# Design review: a minibinder for ECs1339

Target, the ECs1339 protein from Gammaproteobacteria (possibly a single domain of it): MNQKYLIRIAELECQLRQKDQQLSLVEETEAFLRSALARAEEKIEEDEREIEHLRAQIEKLRRMLFGTRSEKLRREVEQAEALLKQREQDSDRYSGREDDPQVEVA

Starting design, a helical minibinder of 93 residues: MSMKEELLKKVDESIEEAEEARRKADEIIKNEEDREQMKRLFENMIELLEKVKRLAKRLSDNPLERLEELGQIYIGIRALLQLIKEMAEQAAQ

A model of the two together, with the target as the first chain:
Amino acid sequence: MNQKYLIRIAELECQLRQKDQQLSLVEETEAFLRSALARAEEKIEEDEREIEHLRAQIEKLRRMLFGTRSEKLRREVEQAEALLKQREQDSDRYSGREDDPQVEVA
Amino acid sequence: MSMKEELLKKVDESIEEAEEARRKADEIIKNEEDREQMKRLFENMIELLEKVKRLAKRLSDNPLERLEELGQIYIGIRALLQLIKEMAEQAAQ
Repeated sequence: MNQKYLIRIAELECQLRQKDQQLSLVEETEAFLRSALARAEEKIEEDEREIEHLRAQIEKLRRMLFGTRSEKLRREVEQAEALLKQREQDSDRYSGREDDPQVEVA
Repeated sequence: MSMKEELLKKVDESIEEAEEARRKADEIIKNEEDREQMKRLFENMIELLEKVKRLAKRLSDNPLERLEELGQIYIGIRALLQLIKEMAEQAAQ
């Protein structure tokens, strides 16, 4: 067999092996990054569930405050009506700051 | 510009870069098997970049730890994308 062909075959086999090693590294690194993204997604989903839970707790508190507020409003209406009746029988305020920021959270 | 907005901008730029590189590789690589292999690698990188983008957009509280975690993953994807671009150029020779 011609020595030139044997040398060329060895060169091509080396090049093929190097290409295969590079591809394997790429595929292994991709799999690692894909797994890291899956773990990050799971953590974000946990955060979203906690936020949704907190949102539900806030809504529950708002309903409790609305119920309390309704009773307070009823008392305020009754009080205002009493005052209005007194005024009709007798018969006919002014500023602030701001911001603040309450919020920030955020 | 916030850290989240900066990451999203970089990810969008990297998606466009990867799509352009994929189209170029499809034009210049003559061997069909190599061309399909490089196409799949670019598509996988674009998929990962789109996932980073979607996860970053989901962060309503922007906890620094999770944003930094996505940023580190993005850096890894960038390095792999550059390697794949070099592989495509070698396959075209």

The site lay mainly along the target's helical stretch from Lys19 to Glu48, where leucines, alanines and other nonpolar residues alternate with charged ones, and took in Asp90 to Asp92 near the end of the chain. All structures were computed, and every change in binding reflects a prediction model's assessment of the interface, not a measurement. The starting design, the first running best, could not be placed on the target with confidence.

## 1. Binder positions 45 and 90

The variant with glutamate in place of Met45 and alanine in place of Gln90 was predicted to bind on par with the running best. These mutations added a charge to helix 2 and trimmed a side chain in helix 3. Neither design docked convincingly, so there were no contacts to compare, and the starting design stayed.

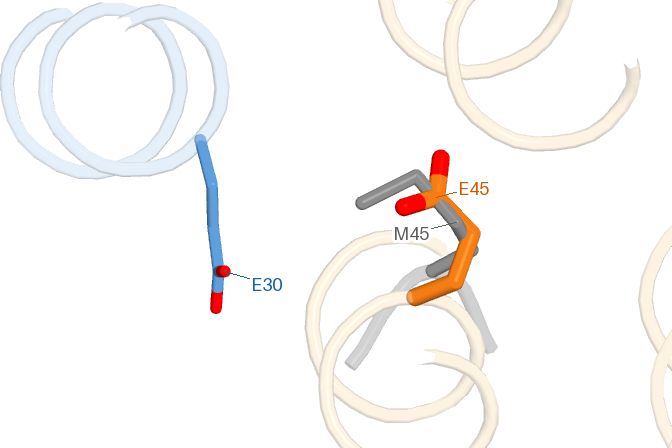
Glutamate in place of Met45 near the target's Glu30, with the old side chain gray, the new one orange and target residues blue. Throughout, dashed lines are the polar contacts of just the one model drawn; the text goes by what most predictions agree on, which may be fewer bonds.

## 2. Binder position 51

Put simply, tryptophan in place of Lys51 made the binder stick more tightly in the prediction. A defined complex emerged, with the new ring on helix 2 lying against the target's Arg34, Leu37 and Ala38. A broad indole can cover both nonpolar side chains and an arginine's stem, which probably supplied an anchor that lysine could not. This candidate became the running best.

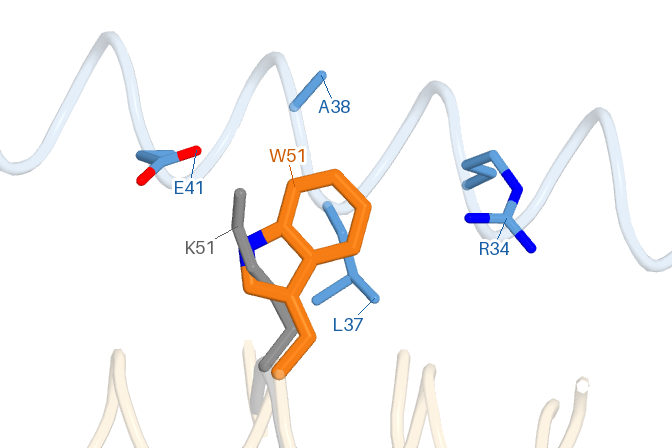
Tryptophan in place of Lys51, with the target's Arg34, Leu37, Ala38 and Glu41.

## 3. Binder position 78

Swapping in tyrosine in place of Arg78 left an equally good binder, as modelled. Neither side chain at this helix 3 position kept steady contact with the target. The binder's Asp34 lost its salt bridge to the target's Lys19 at no evident cost. The mutation was not kept.

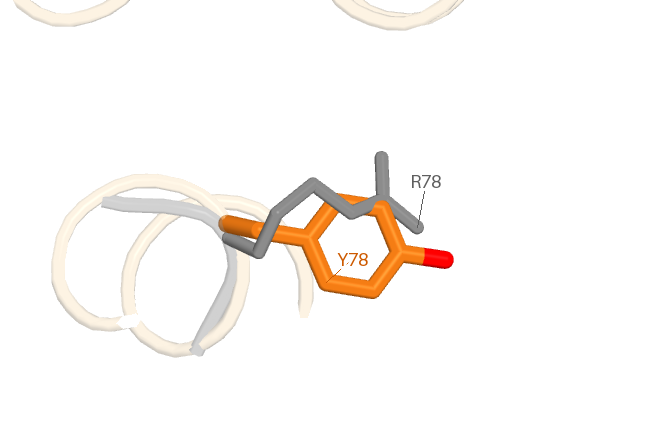
Tyrosine in place of Arg78, with the old binder laid onto the new pose and no target residue close enough to draw.

## 4. Binder position 51

Carrying histidine in place of Trp51, the binder was predicted to be weaker than the running best. The smaller ring still touched the target's Leu37 and formed a hydrogen bond to Glu41, but gave up Arg34 and Ala38. The polar bond apparently could not repay the lost coverage, and tryptophan stayed.

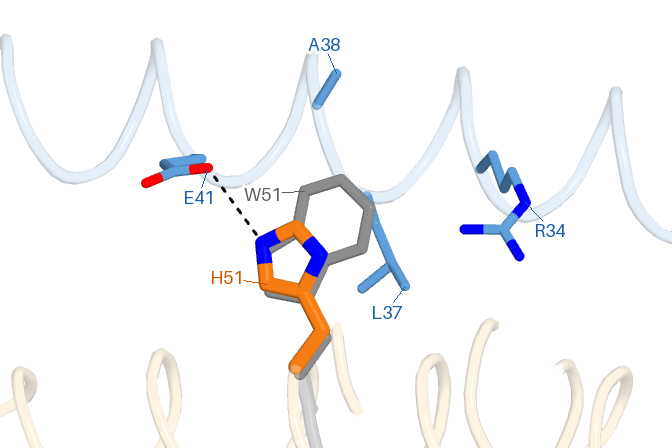
Histidine in place of Trp51, with the target's Arg34, Leu37, Ala38 and Glu41.

## 5. Binder position 80

The binder with tyrosine in place of Leu80 was expected to bind as avidly as the running best. From helix 3, tyrosine kept leucine's contacts with the target's Val26, Thr29 and Glu30, reached Leu33 and hydrogen-bonded to Glu30. Elsewhere, the binder's Leu48, Ile77 and Leu83 gained packing while its Leu41, Met45 and Ile84 lost some. The gains and losses may have cancelled, and leucine was retained.

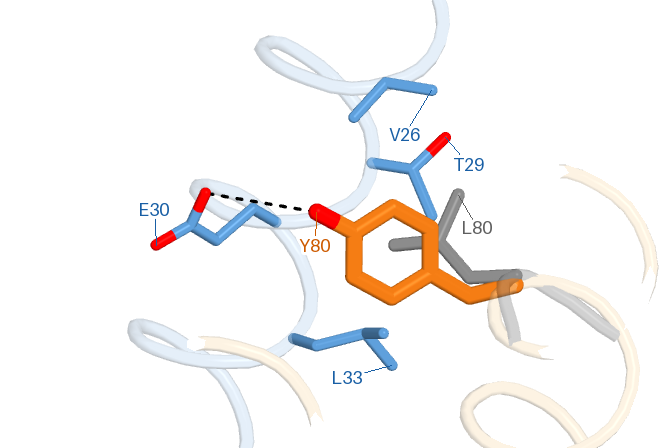
Tyrosine in place of Leu80, with the target's Val26, Thr29, Glu30 and Leu33 and the old binder laid onto the new pose.

## 6. Binder position 76

Proline in place of Gly76: likely a poorer binder than the running best. Glycine had only grazed the target's Leu33, and proline made no lasting contact. So small a loss hardly explained the result. More plausibly, proline, which lacks a backbone amide hydrogen, disturbed helix 3. It was dropped.

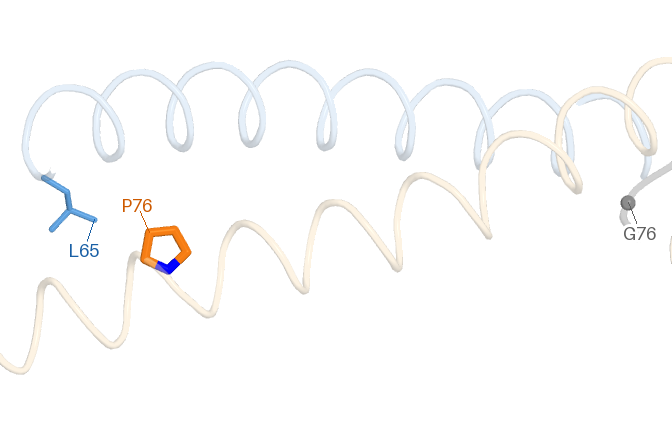
Proline in place of Gly76, with the target's Leu65 and the old binder laid onto the new pose.

## 7. Binder positions 41 and 55

The variant with tyrosine in place of Leu41 and aspartate in place of Leu55 was predicted to bind far more weakly than the running best. On helix 2, Leu41 had rested against the target's Leu23 and Val26, and Leu55 against its Glu41 and Ile44. The variant no longer docked reliably. Tyrosine may have been too bulky, or aspartate repelled by the target's Glu41, but the effects could not be separated. Both leucines stayed.

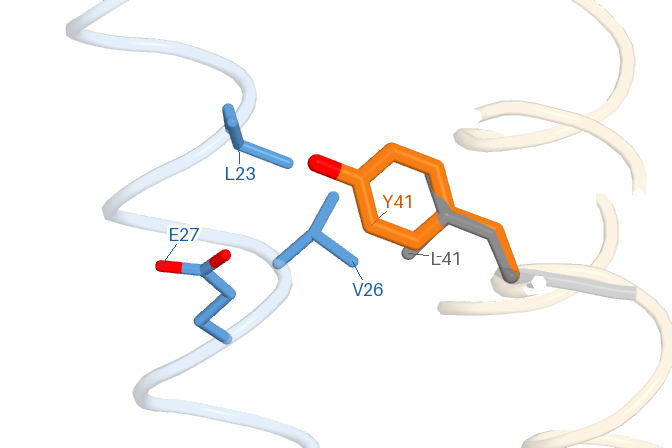
Tyrosine in place of Leu41, with the target's Leu23, Val26 and Glu27 and the variant laid onto the earlier pose.

## 8. Binder position 69

In short, leucine in place of Glu69 made the modelled binder stick far less tightly. The glutamate on helix 3 had lain against the target's Ala40 and formed a salt bridge with Lys43. With leucine, the model found no dependable placement. Leucine offers lysine no countercharge, so the acid probably helped fix the binder's position. Glutamate was retained.

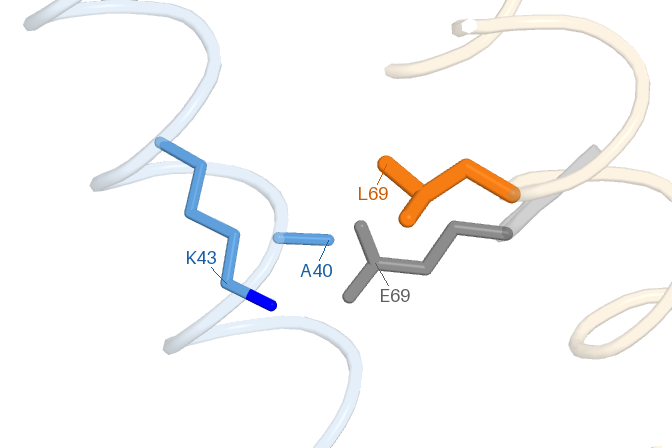
Leucine in place of Glu69, with the target's Ala40 and Lys43 and the variant laid onto the earlier pose.

## 9. Binder positions 51 and 87

Introducing glutamate in place of Trp51 and phenylalanine in place of Met87 left a much weaker binder in the prediction. Tryptophan had covered the target's Arg34, Leu37 and Ala38, while Met87 on helix 3 had met Gln22 and Val26. The docking became uncertain. Losing the indole was a plausible cause, given the results with lysine and histidine, though phenylalanine's share remained unknown. Neither mutation was kept.

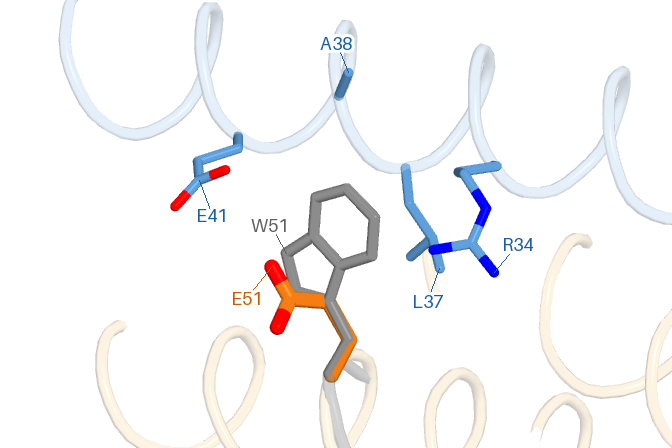
Glutamate in place of Trp51, with the target's Arg34, Leu37, Ala38 and Glu41 and the variant laid onto the earlier pose.

## 10. Binder positions 55 and 69

With valine in place of Leu55 and arginine in place of Glu69, the binder was probably weaker than the running best, by the model's estimate. No reliable complex formed. Shorter valine may have fallen short of the target's Glu41 and Ile44, while arginine replaced the salt-bridge partner of its Lys43 with a like charge. Either could have contributed, and both were discarded.

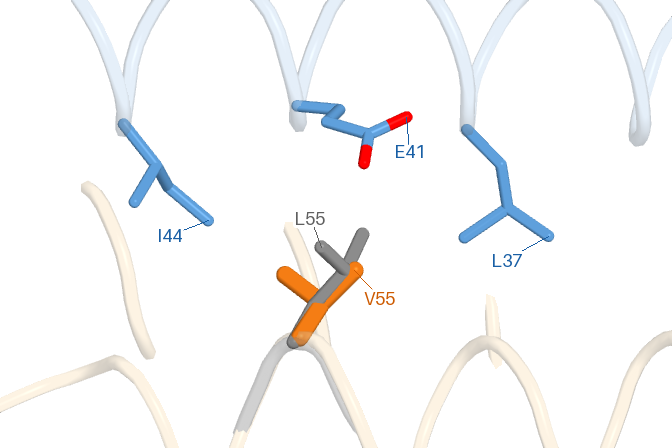
Valine in place of Leu55, with the target's Leu37, Glu41 and Ile44 and the variant laid onto the earlier pose.

## 11. Binder positions 72 and 83

The binder with asparagine in place of Gln72 and phenylalanine in place of Leu83 was expected to bind more avidly than the running best. Both lay on helix 3, but position 72 had no steady target contact before or after. Where Leu83 had met only the target's Val26, phenylalanine also reached Gln22 and Leu25, and the binder's Gln90 gained a hydrogen bond to Gln22. The wider coverage offered a plausible explanation, although neither mutation was tested alone. Both were carried forward in the new running best.

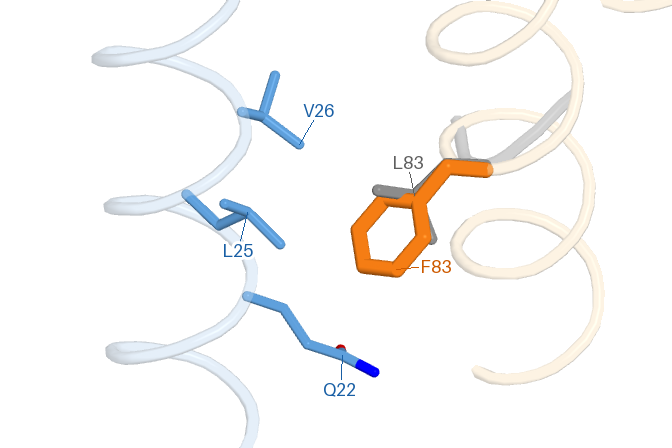
Phenylalanine in place of Leu83, with the target's Gln22, Leu25 and Val26.

## 12. Binder position 45

Glutamine in place of Met45: predicted to be a poorer binder than the running best. Methionine had leaned on the target's Glu30, and glutamine hydrogen-bonded to it instead. An exposed hydrogen bond competes with water and may have been worth less than methionine's nonpolar bulk, though the contacts alone did not settle this. Methionine stayed.

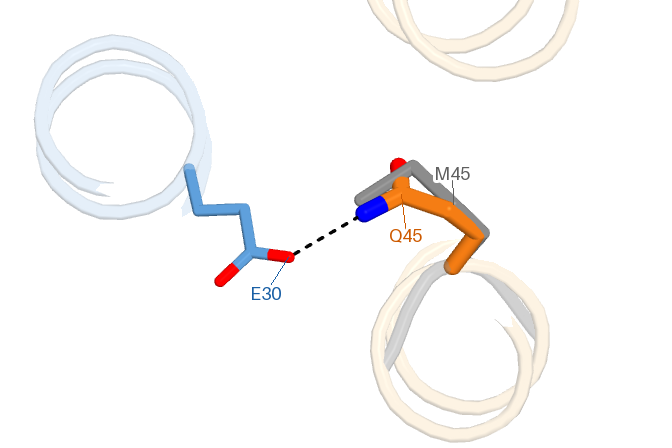
Glutamine in place of Met45, with the target's Glu30.

## 13. Binder position 41

The variant with isoleucine in place of Leu41 was computed to bind more weakly than the running best. Leucine had fitted against the target's Leu23 and Val26, which isoleucine merely brushed, and the binder's Met45 lost contact with the target's Glu30. Isoleucine branches nearer the backbone, so shape probably mattered as well as hydrophobicity. Leucine was retained.

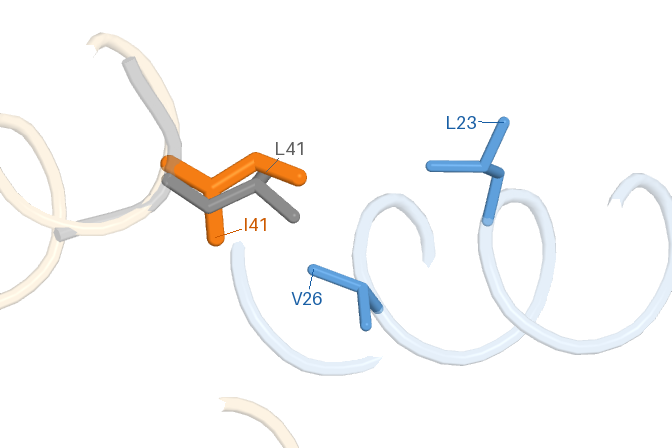
Isoleucine in place of Leu41, with the target's Leu23 and Val26.

## 14. Binder positions 48 and 69

Put simply, arginine in place of both Leu48 and Glu69 made the binder stick much less tightly in the model. Leu48 on helix 2 had pressed against the target's Arg34 and Leu37, and Glu69 had paired with its Lys43. The variant could not be placed with confidence. Each arginine was liable to face a positive target residue, so repulsion was plausible at either site. The pair was rejected.

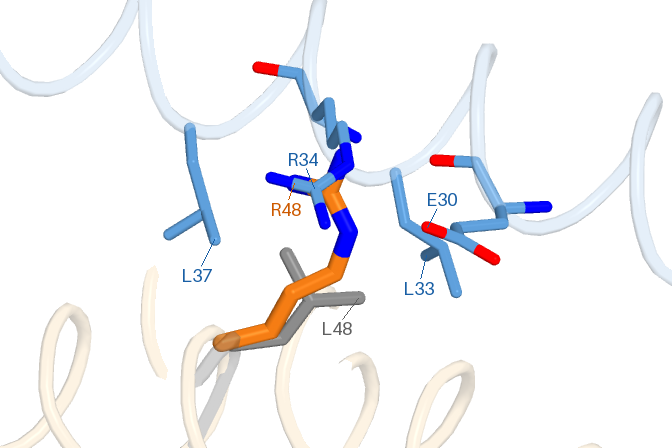
Arginine in place of Leu48, with the target's Glu30, Leu33, Arg34 and Leu37 and the variant laid onto the earlier pose.

## 15. Binder position 66

Swapping in tyrosine in place of Arg66 left the predicted binding about the same. Both side chains reached from helix 3 to lie against the target's Lys43 and Ile44, and a hydrogen bond replaced the salt bridge to its Asp47. The binder's Trp51 also regained contact with the target's Arg34. A long side chain with a polar tip seemed sufficient, charged or not. Arginine stayed.

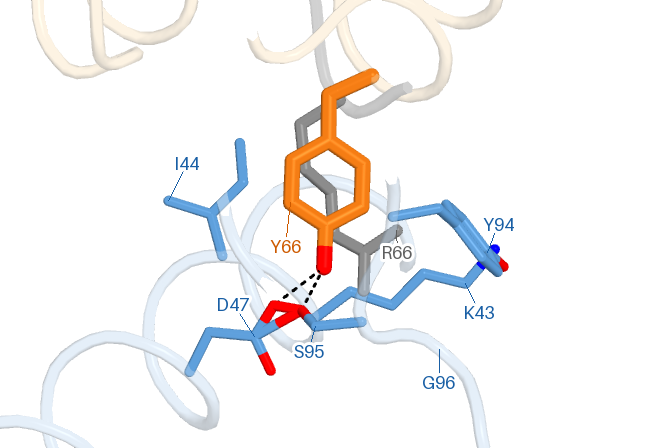
Tyrosine in place of Arg66, with target residues including Lys43, Ile44 and Asp47.

## 16. Binder position 63

Carrying serine in place of Pro63, the binder was predicted to be far stronger than the running best. Proline, in the loop before helix 3, had no consistent target contact, whereas serine made a backbone hydrogen bond to the target's Asp92. Removing proline frees a backbone amide and relaxes the loop, either of which could have allowed that bond. The binder's Trp51 regained contact with the target's Arg34, while Met45 lost the target's Glu30. This candidate became the running best.

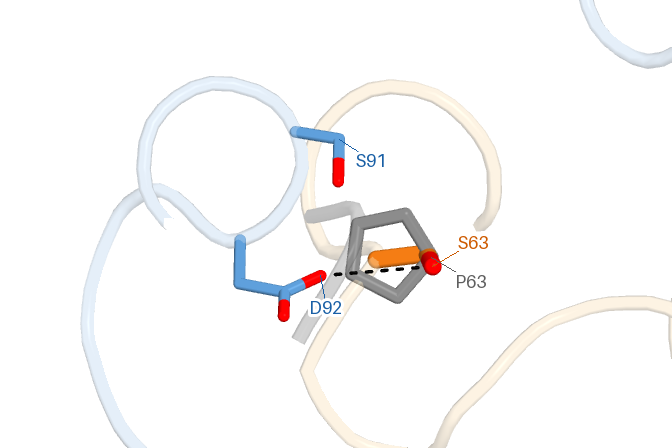
Serine in place of Pro63, with the target's Ser91 and Asp92 and the old binder laid onto the new pose.

## 17. Binder position 38

The binder with isoleucine in place of Met38 was expected to bind as avidly as the running best. Neither residue at this helix 2 position steadily engaged the target. The binder's Met45 recovered its contact with the target's Glu30 and Ile77 lost the target's Leu33, with no apparent net effect. The mutation was not kept.

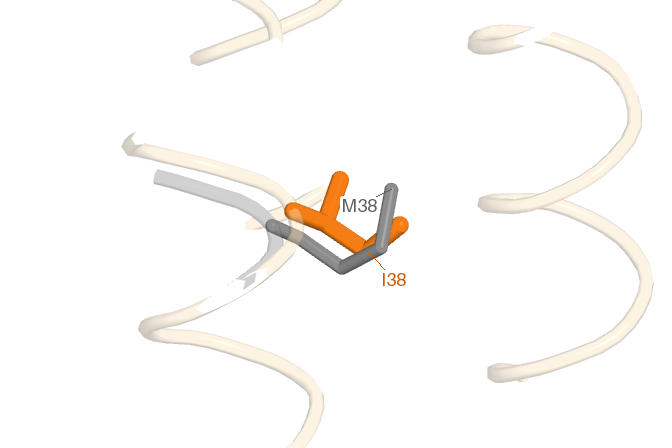
Isoleucine in place of Met38, with no target residue close enough to draw.

## 18. Binder position 57

Asparagine in place of Lys57: likely on par with the running best in predicted binding. This helix 2 position held no steady target contact either way, and added packing between the binder's Leu48 and the target's Leu33 brought no clear benefit. Lysine stayed.

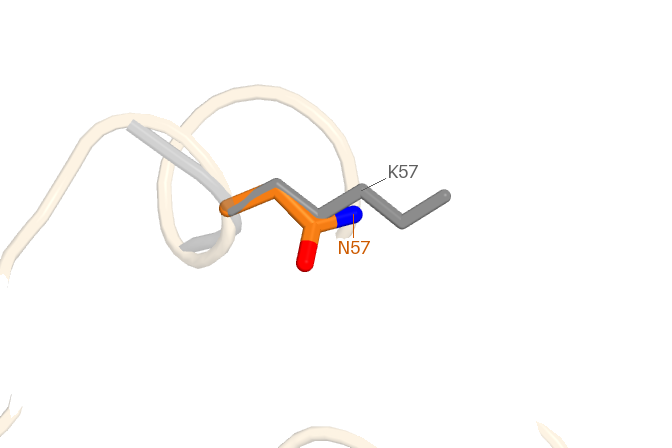
Asparagine in place of Lys57, with no target residue close enough to draw.

## The best design and what the target favors

Candidate 16 was the overall best, with a confidently modelled interface and far stronger predicted binding than the start. It carried Trp51, Ser63, Asn72 and Phe83.

Final sequence: MSMKEELLKKVDESIEEAEEARRKADEIIKNEEDREQMKRLFENMIELLEWVKRLAKRLSDNSLERLEELGNIYIGIRALLQFIKEMAEQAAQ

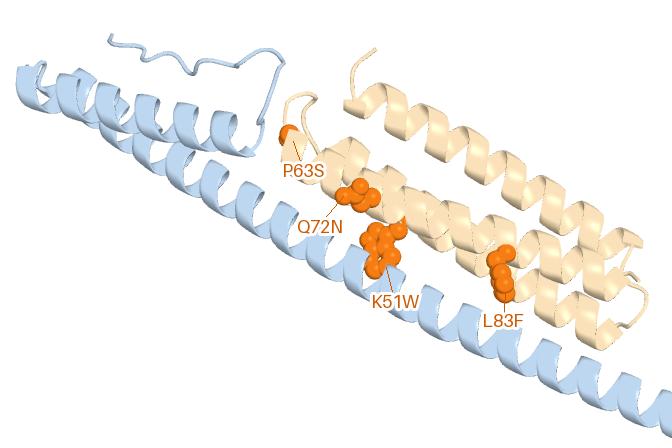
The final complex, with the target pale blue, the binder pale orange and the side chains that differ from the start as orange spheres.

The predictions favored nonpolar side chains from helices 2 and 3 along the target's helical face. Tryptophan was the best residue tried at binder position 51, finally covering the target's Arg34, Leu37, Ala38 and Glu41. Leucine suited position 41, opposite the target's Leu23 and Val26, and no candidate that replaced Leu48 or Leu55 held up, though those were changed only in pairs. Phe83, introduced together with Asn72, covered the target's Gln22, Leu25 and Val26. Position 80 accepted leucine or tyrosine.

Among polar contacts, the predictions favored glutamate at binder position 69, facing the target's Lys43, and serine at 63, whose backbone could bond to the target's Asp92. Position 66 accepted arginine or tyrosine. The binder's Asp34, Glu47 and Arg58 also formed salt bridges, to the target's Lys19, Arg34 and the Glu41, Glu45 and Glu48 cluster respectively, but were never varied.

The predictions argued against removing the acid at binder position 69, putting proline at 63 or 76, and trading nonpolar bulk for a hydrogen bond at 45 or 51. The mutations tried away from the contact surface, at 38, 57 and 78, made little predicted difference.